# Designing a minibinder for a transposase helix-turn-helix protein

The target is the transposase helix-turn-helix domain-containing protein of *Acanthoscelides obtectus*, possibly just one domain of it.

Target sequence: MINICRKSFGEFYHLYRDARKYPEKFYEYLRMSKESFDLLLSHLDPYLCGIGTNFRERISAEQRLVITLRFLATGESYRSLALHFRLGVATVSNIVNHTCMVIWDTMKSDYLPKPTQATLG

Starting binder: MTEELKAFEKIGEELLAQVKSLLKAAKESGDPLSDEDERRVRRFEGNLEEYLREIRRELRRLQ

Here is the predicted structure of the unmutated complex.
Amino acid sequence: MINICRKSFGEFYHLYRDARKYPEKFYEYLRMSKESFDLLLSHLDPYLCGIGTNFRERISAEQRLVITLRFLATGESYRSLALHFRLGVATVSNIVNHTCMVIWDTMKSDYLPKPTQATLG
Amino acid sequence: MTEELKAFEKIGEELLAQVKSLLKAAKESGDPLSDEDERRVRRFEGNLEEYLREIRRELRRLQ
Repeated sequence: MINICRKSFGEFYHLYRDARKYPEKFYEYLRMSKESFDLLLSHLDPYLCGIGTNFRERISAEQRLVITLRFLATGESYRSLALHFRLGVATVSNIVNHTCMVIWDTMKSDYLPKPTQATLG
Repeated sequence: MTEELKAFEKIGEELLAQVKSLLKAAKESGDPLSDEDERRVRRFEGNLEEYLREIRRELRRLQ
């Protein structure tokens, strides 16, 4: 099975893990501080791991967030990200779009009161 | 609660800066986003802008 071997050589297992060791390199890599990343990840984790994409896909919430932030920070195409992370192009596209949706839902749900202005009855 | 709201304000600011830089780079690089991806990224941008307005309003209310 080539897939597992390719994941171990992918950008997540090399560049991200190395960048994580040094806060300034972490920021340079993701354009987000390590502290912000870890806090955001802690709130996304229940939603990214528990939504039909569990261990069978073998793509953790952490890797999903890294891929998404690399897309936002660099503007790399999905094809380029797929090559660097050793994933399929459709997989990368789905991860980026789903993770952005979960980020919005989580940030809005968890930290903003939901004042409904007077509802039109 | 206020400290966590401030941390999420920073996260929103970092994400919004990334999105704005992405849209600028894609336009200037000659490697534009697809129409679908641009639509999704612009929607995310708008959501982040709304989020930041709301979280800043809440921070003022709690201060």

All structures and binding outcomes here are computed, and none has been tested experimentally.

## 1. What do Glu4Gln and Ile11Leu do to the starting binder?

This candidate is predicted to bind more weakly, so the starting design remains the current lead. Gln4 loses the hydrogen bond that Glu4 makes to the target's His43. Leu11, also on the binder's first helix, trades target Leu39 for Met32. Either change could be responsible.

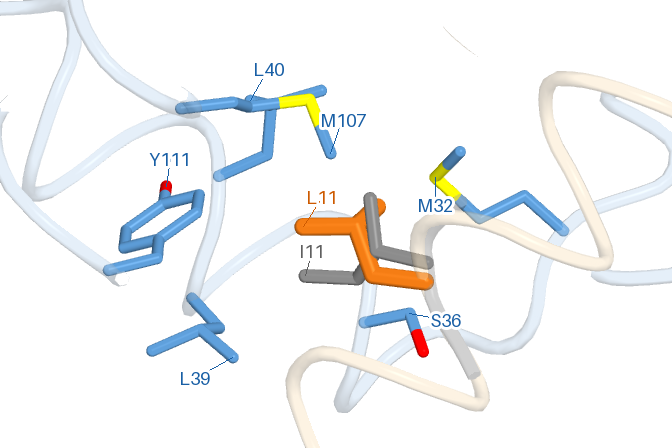
Ile11Leu near target Met32, Leu39 and Leu40, with the old side chain gray, the new one orange and target residues blue. Here and below, any dashes link polar atoms that lie close in one sampled model; the discussion ignores those that don't recur across predictions.

## 2. How do Arg40Tyr and Tyr51Trp fare on the second helix?

Predicted binding is reduced, and neither is kept. Both aromatics add contacts, Tyr40 with target Cys100 and Trp51 with Tyr111. However, binder Phe8 and Leu15 lose target Met107, suggesting that the new rings disturb the first helix's fit.

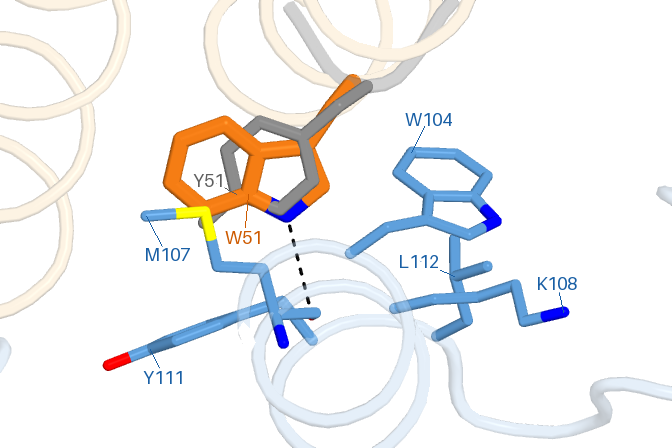
Tyr51Trp beside target Trp104, Met107 and Tyr111.

## 3. What follows from Leu22Ala with Asn47Gln?

The pair is predicted to bind more tightly and becomes the current lead. Ala22 still touches target Phe71 and Leu72, while Gln47 keeps Trp104. Some hydrogen bonds disappear, but binder Val19, Asp31 and Leu33 now reach target Leu72, Ser77 and Tyr78, respectively. The smaller alanine may let this end settle closer, though its effect is not isolated.

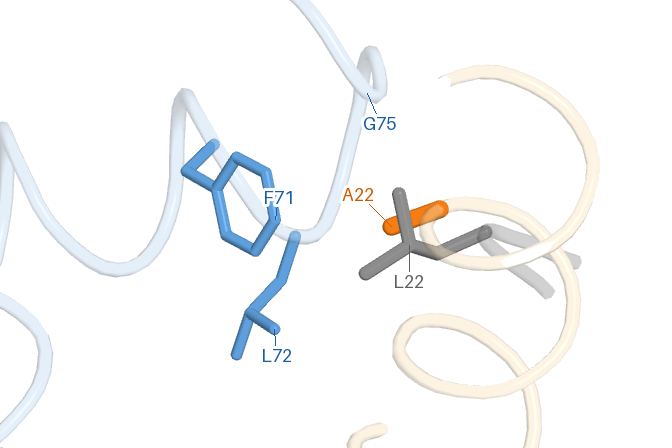
Leu22Ala beside target Phe71, Leu72 and Gly75.

## 4. What happens with Phe8Met and Leu15Tyr?

Predicted binding is sharply reduced, and the current lead stands. Met8 gives up the phenylalanine's packing against target Leu39 and His43. Tyr15 leaves Met32 and Met107 for Leu69, Leu72 and Ile103, where its hydroxyl may suit the greasy surroundings poorly.

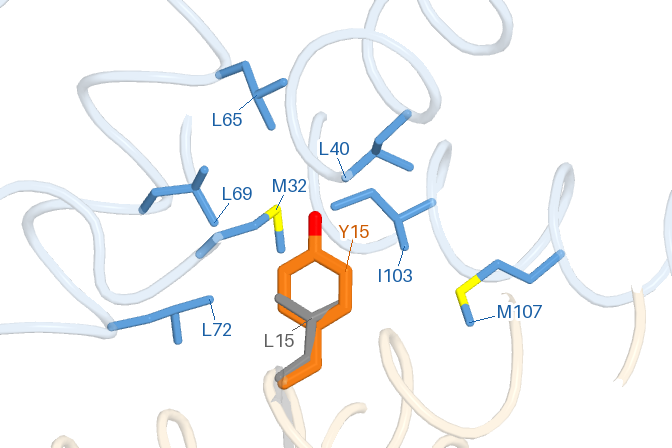
Leu15Tyr among target Met32, Leu69, Leu72 and Ile103.

## 5. Where do Glu4Ala and Phe44Met take the design?

The candidate is predicted to bind much more weakly and is dropped. Ala4 cannot hydrogen-bond to target His43. Met44 keeps Cys100 but exchanges Ile103 for Leu72, and a flexible chain may fill this site less well than a flat ring.

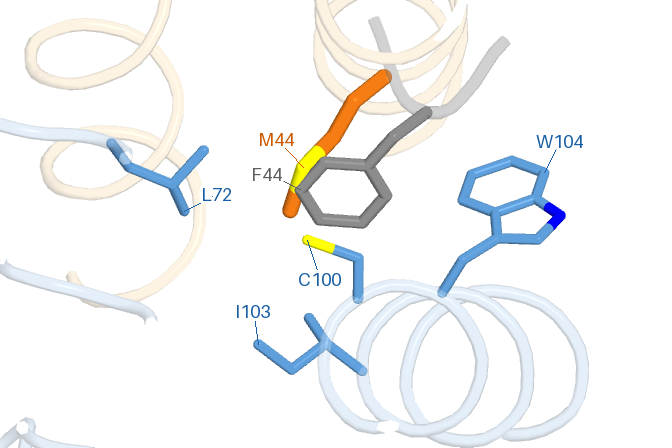
Phe44Met near target Leu72, Cys100 and Ile103.

## 6. What comes of Ile11Thr and Val19Tyr?

Predicted binding is greatly reduced, so both are discarded. The small, polar Thr11 hydrogen-bonds to target Ser36 but abandons hydrophobic Leu39, Leu40 and Met107, probably a poor trade. Tyr19 extends from target Leu72 to Cys100 and may crowd the interface.

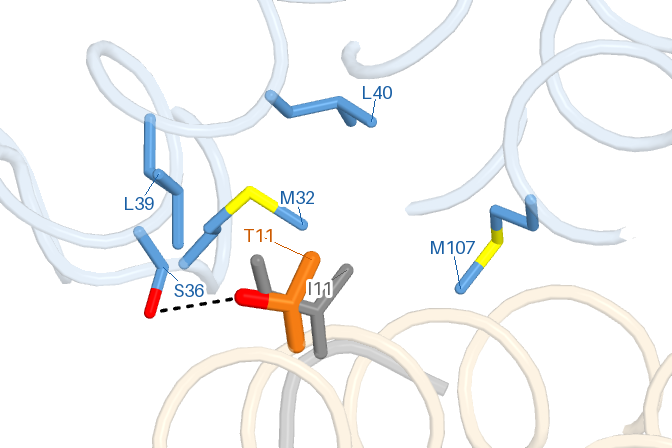
Ile11Thr with target Ser36, Leu39, Leu40 and Met107.

## 7. Do Gly12Phe and Glu58Gln make a difference?

Predicted binding is essentially unchanged, and the current lead stays. Phe12 packs against target Ile103 and Met107, but binder Ile11 and Leu15 lose Met107, so the ring seems to replace existing packing. Gln58 only grazes target Leu112.

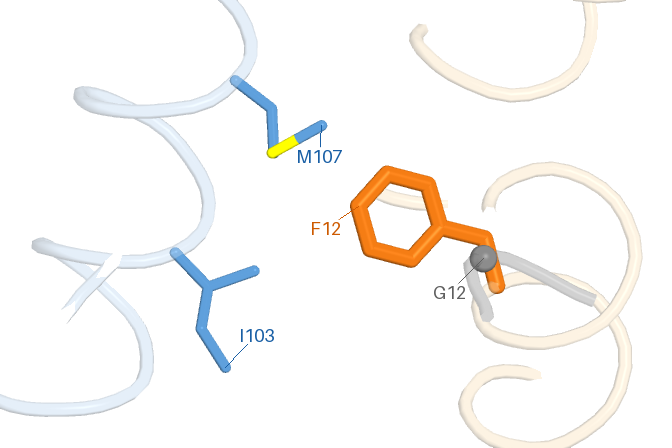
Gly12Phe beside target Ile103 and Met107.

## 8. What about Glu14Tyr together with Gln18Ser?

Predicted binding is improved, making this the current lead. Where Glu14 only brushed the target, Tyr14 packs against Tyr27, Met32 and Ser36. Ser18 keeps target Leu72 but surrenders the glutamine's hydrogen bonds to the Leu30 and Arg31 backbone. The new packing may outweigh that loss, or the smaller serine may itself fit better.

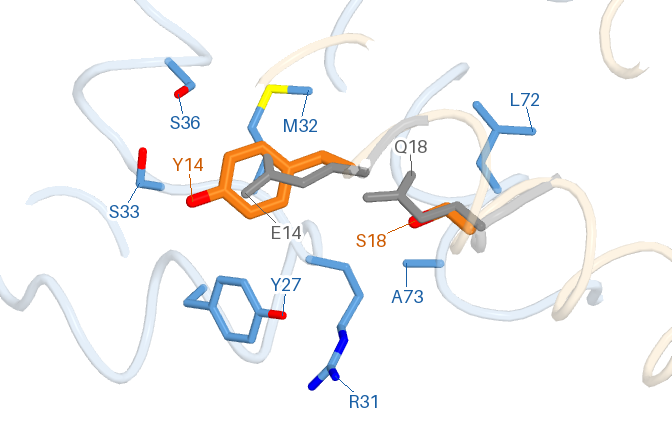
Glu14Tyr and Gln18Ser near target Tyr27, Arg31, Met32 and Leu72.

## 9. How does the binder respond to Ser21Thr and Val41Ile?

Predicted binding stays about level, and neither is adopted. Each adds just one carbon. Thr21 makes glancing contact with target Leu72 and Ala73, and Ile41 rests on Phe71 as valine does.

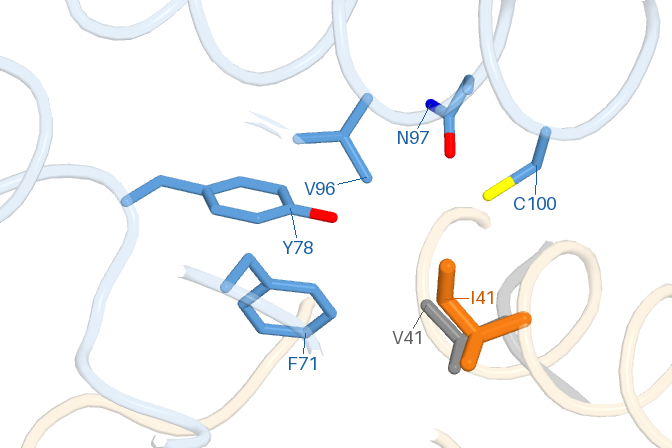
Val41Ile near target Phe71 and Tyr78.

## 10. What is the effect of Lys10Tyr and Ser18Tyr?

This candidate is predicted to bind more weakly and is set aside. Tyr10 finds no lasting partner. Tyr18 adds target Arg31 and Ala73, but binder Tyr14 shifts off target Tyr27 and Ser36. The rings at 14 and 18, one helical turn apart, may compete for space.

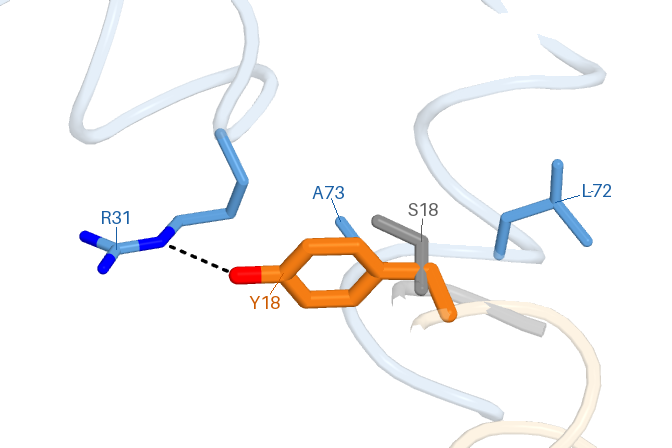
Ser18Tyr beside target Arg31, Leu72 and Ala73.

## 11. How do Leu5Tyr and Glu54Arg compare with the current lead?

Predicted binding is much the same, so the current lead holds. Tyr5 lies against target Tyr111, as leucine does. Arg54 reaches Leu112 where the glutamate has no steady partner, but this contact appears to add little.

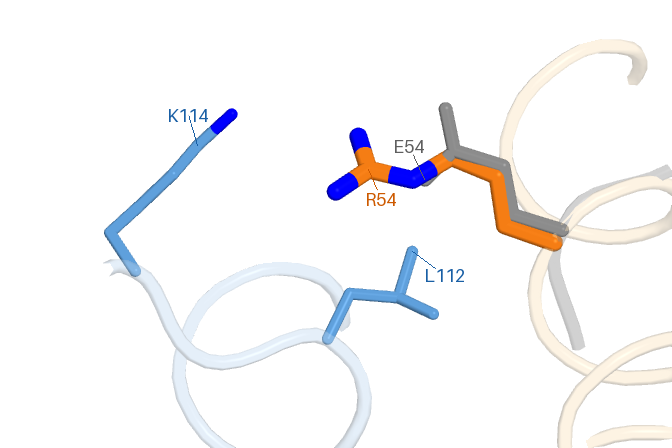
Glu54Arg near target Leu112 and Lys114.

## 12. And if Glu54Arg is paired with Tyr51Phe?

Predicted binding is again unchanged, and neither is carried forward. Arg54 once more touches target Leu112. Phe51 retains Trp104 and Met107 and adds Tyr111, which suggests that the tyrosine's hydroxyl is dispensable.

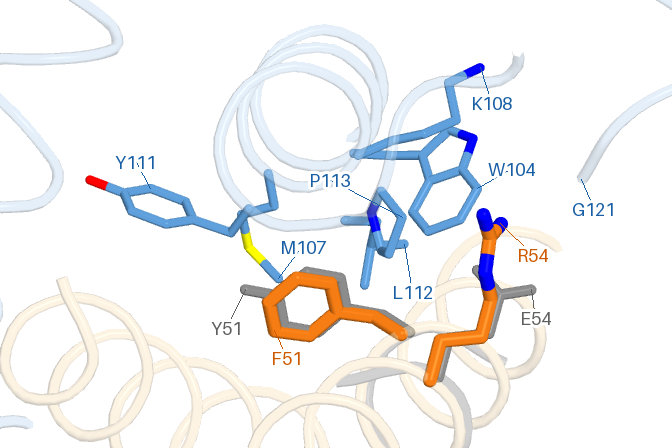
Tyr51Phe and Glu54Arg with target Trp104, Met107, Tyr111 and Leu112.

## 13. What do Phe8Ile and Phe44Thr bring?

They are predicted to bind far more weakly and are rejected. Ile8 loses target Leu39, His43 and Met107, touching only Tyr111, while Thr44 keeps Cys100 but loses Ile103. These shorter, branched side chains probably cannot cover what the rings do, consistent with candidates 4 and 5.

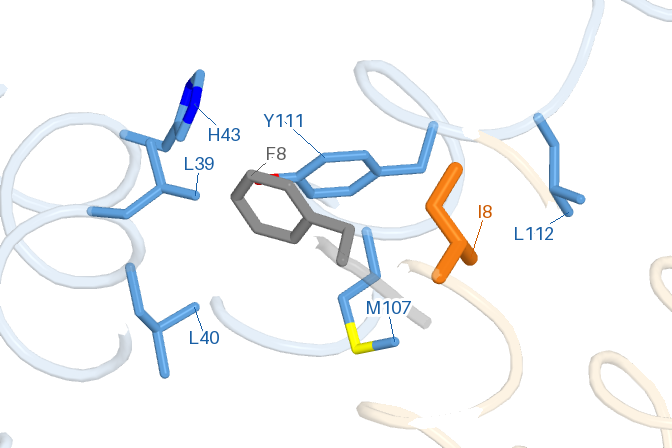
Phe8Ile near target Leu39, His43, Met107 and Tyr111.

## 14. How do Glu4Arg and Pro32Leu turn out?

Predicted binding is reduced, leaving the current lead in place. By now Glu4 only skims target His43, whereas Arg4 packs against and hydrogen-bonds to Tyr111. Binder residue 32 has no steady target contact either way. The contacts do not explain the decline, though losing proline might loosen the loop between the helices.

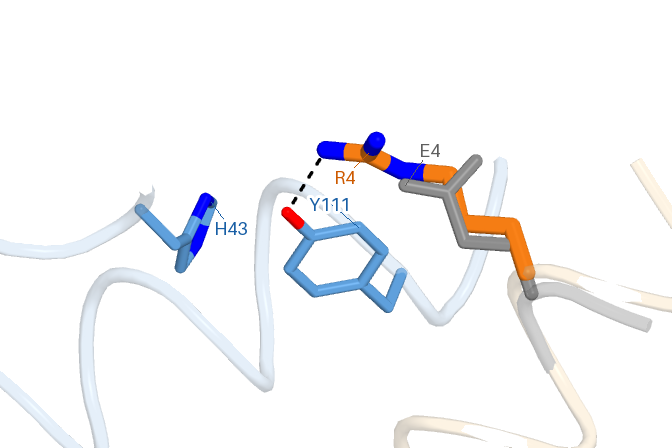
Glu4Arg near target His43 and Tyr111.

## 15. What results from Tyr14Ile and Tyr51Ile?

Predicted binding hardly changes, and the tyrosines stay. Ile14 holds target Met32 but loses Tyr27 and Ser36, while Ile51 preserves Trp104 and Met107. Neither position seems to require a ring.

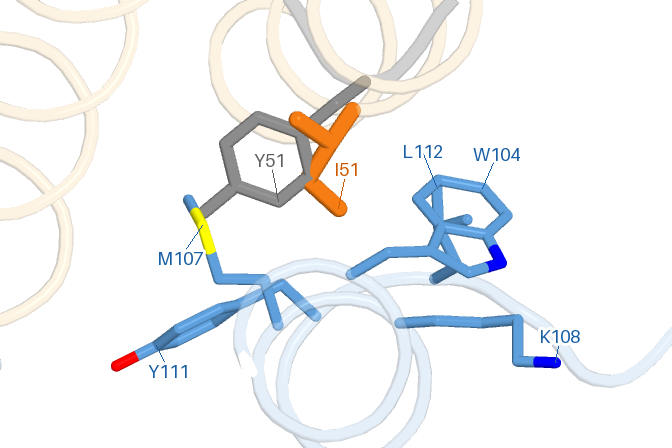
Tyr51Ile beside target Trp104 and Met107.

## 16. What do Tyr51Lys and Ile55His do?

The pair is predicted to bind much more weakly and is not retained. Lys51 loses target Met107 and meets Lys108, placing like charges together beside hydrophobic Trp104, a plausible penalty. His55 gains target Tyr111, but binder Tyr14 and Leu15 lose contacts farther away.

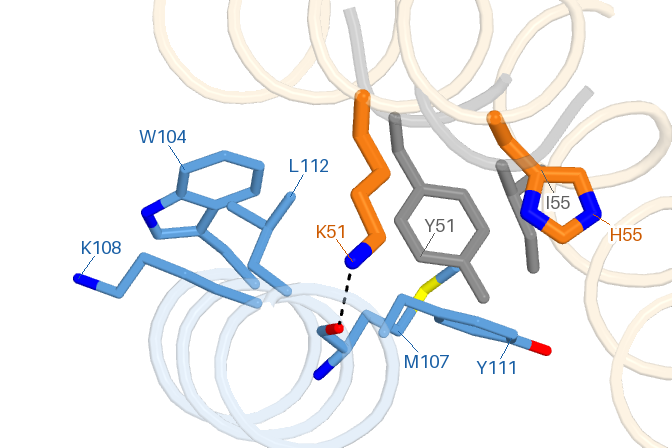
Tyr51Lys and Ile55His with target Trp104, Lys108 and Tyr111.

## 17. How do Tyr14Phe and Leu15Ile perform?

Predicted binding is reduced, and both are left behind. Phe14 keeps target Tyr27, Met32 and Ser36, and Ile15 adds Ile103 to Met32, so the contacts offer no clear explanation. Since position 14 appeared to tolerate isoleucine, the altered branching at 15 is the likelier, though unproven, cause.

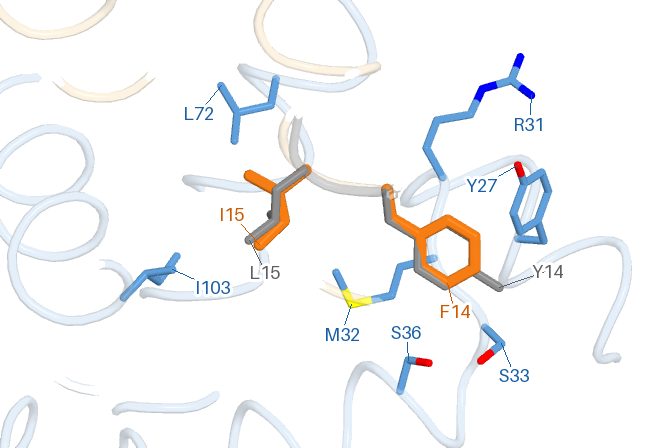
Tyr14Phe and Leu15Ile near target Tyr27, Met32 and Ile103.

## What does this target want from a binder?

Candidate 8 is the best design overall, carrying Glu14Tyr, Gln18Ser, Leu22Ala and Asn47Gln. It is predicted to bind much more tightly than the starting design, with a confidently modelled interface.

Final binder: MTEELKAFEKIGEYLLASVKSALKAAKESGDPLSDEDERRVRRFEGQLEEYLREIRRELRRLQ

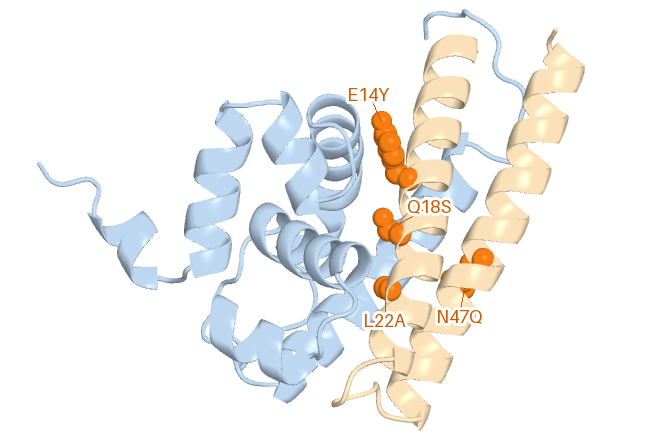
The final complex, with the target pale blue, the binder pale orange and the side chains that differ from the start as orange spheres.

Because mutations came in pairs, preferences at single positions are inferences. The predictions favor a hydrophobic core: binder Phe8 against target Leu39, His43 and Met107, Ile11 against Leu39 and Leu40, Leu15 against Met32, and Phe44 against Cys100 and Ile103.

They also favor small side chains at binder positions 18, 19 and 22, facing target Leu72. Tyrosine or isoleucine serves at 14, beside target Met32, and tyrosine, phenylalanine or isoleucine at 51, against Trp104 and Met107. At the edge, binder Asp31 forms a salt bridge with target Arg79, and Asp37 hydrogen-bonds to Ser93, though neither was varied.

The predictions argue against replacing either core phenylalanine, putting a polar residue at 11 or a positive charge at 51, and adding bulky rings at 15, 18 or 19. Extra contacts seem to offer little when they displace packing that is already there.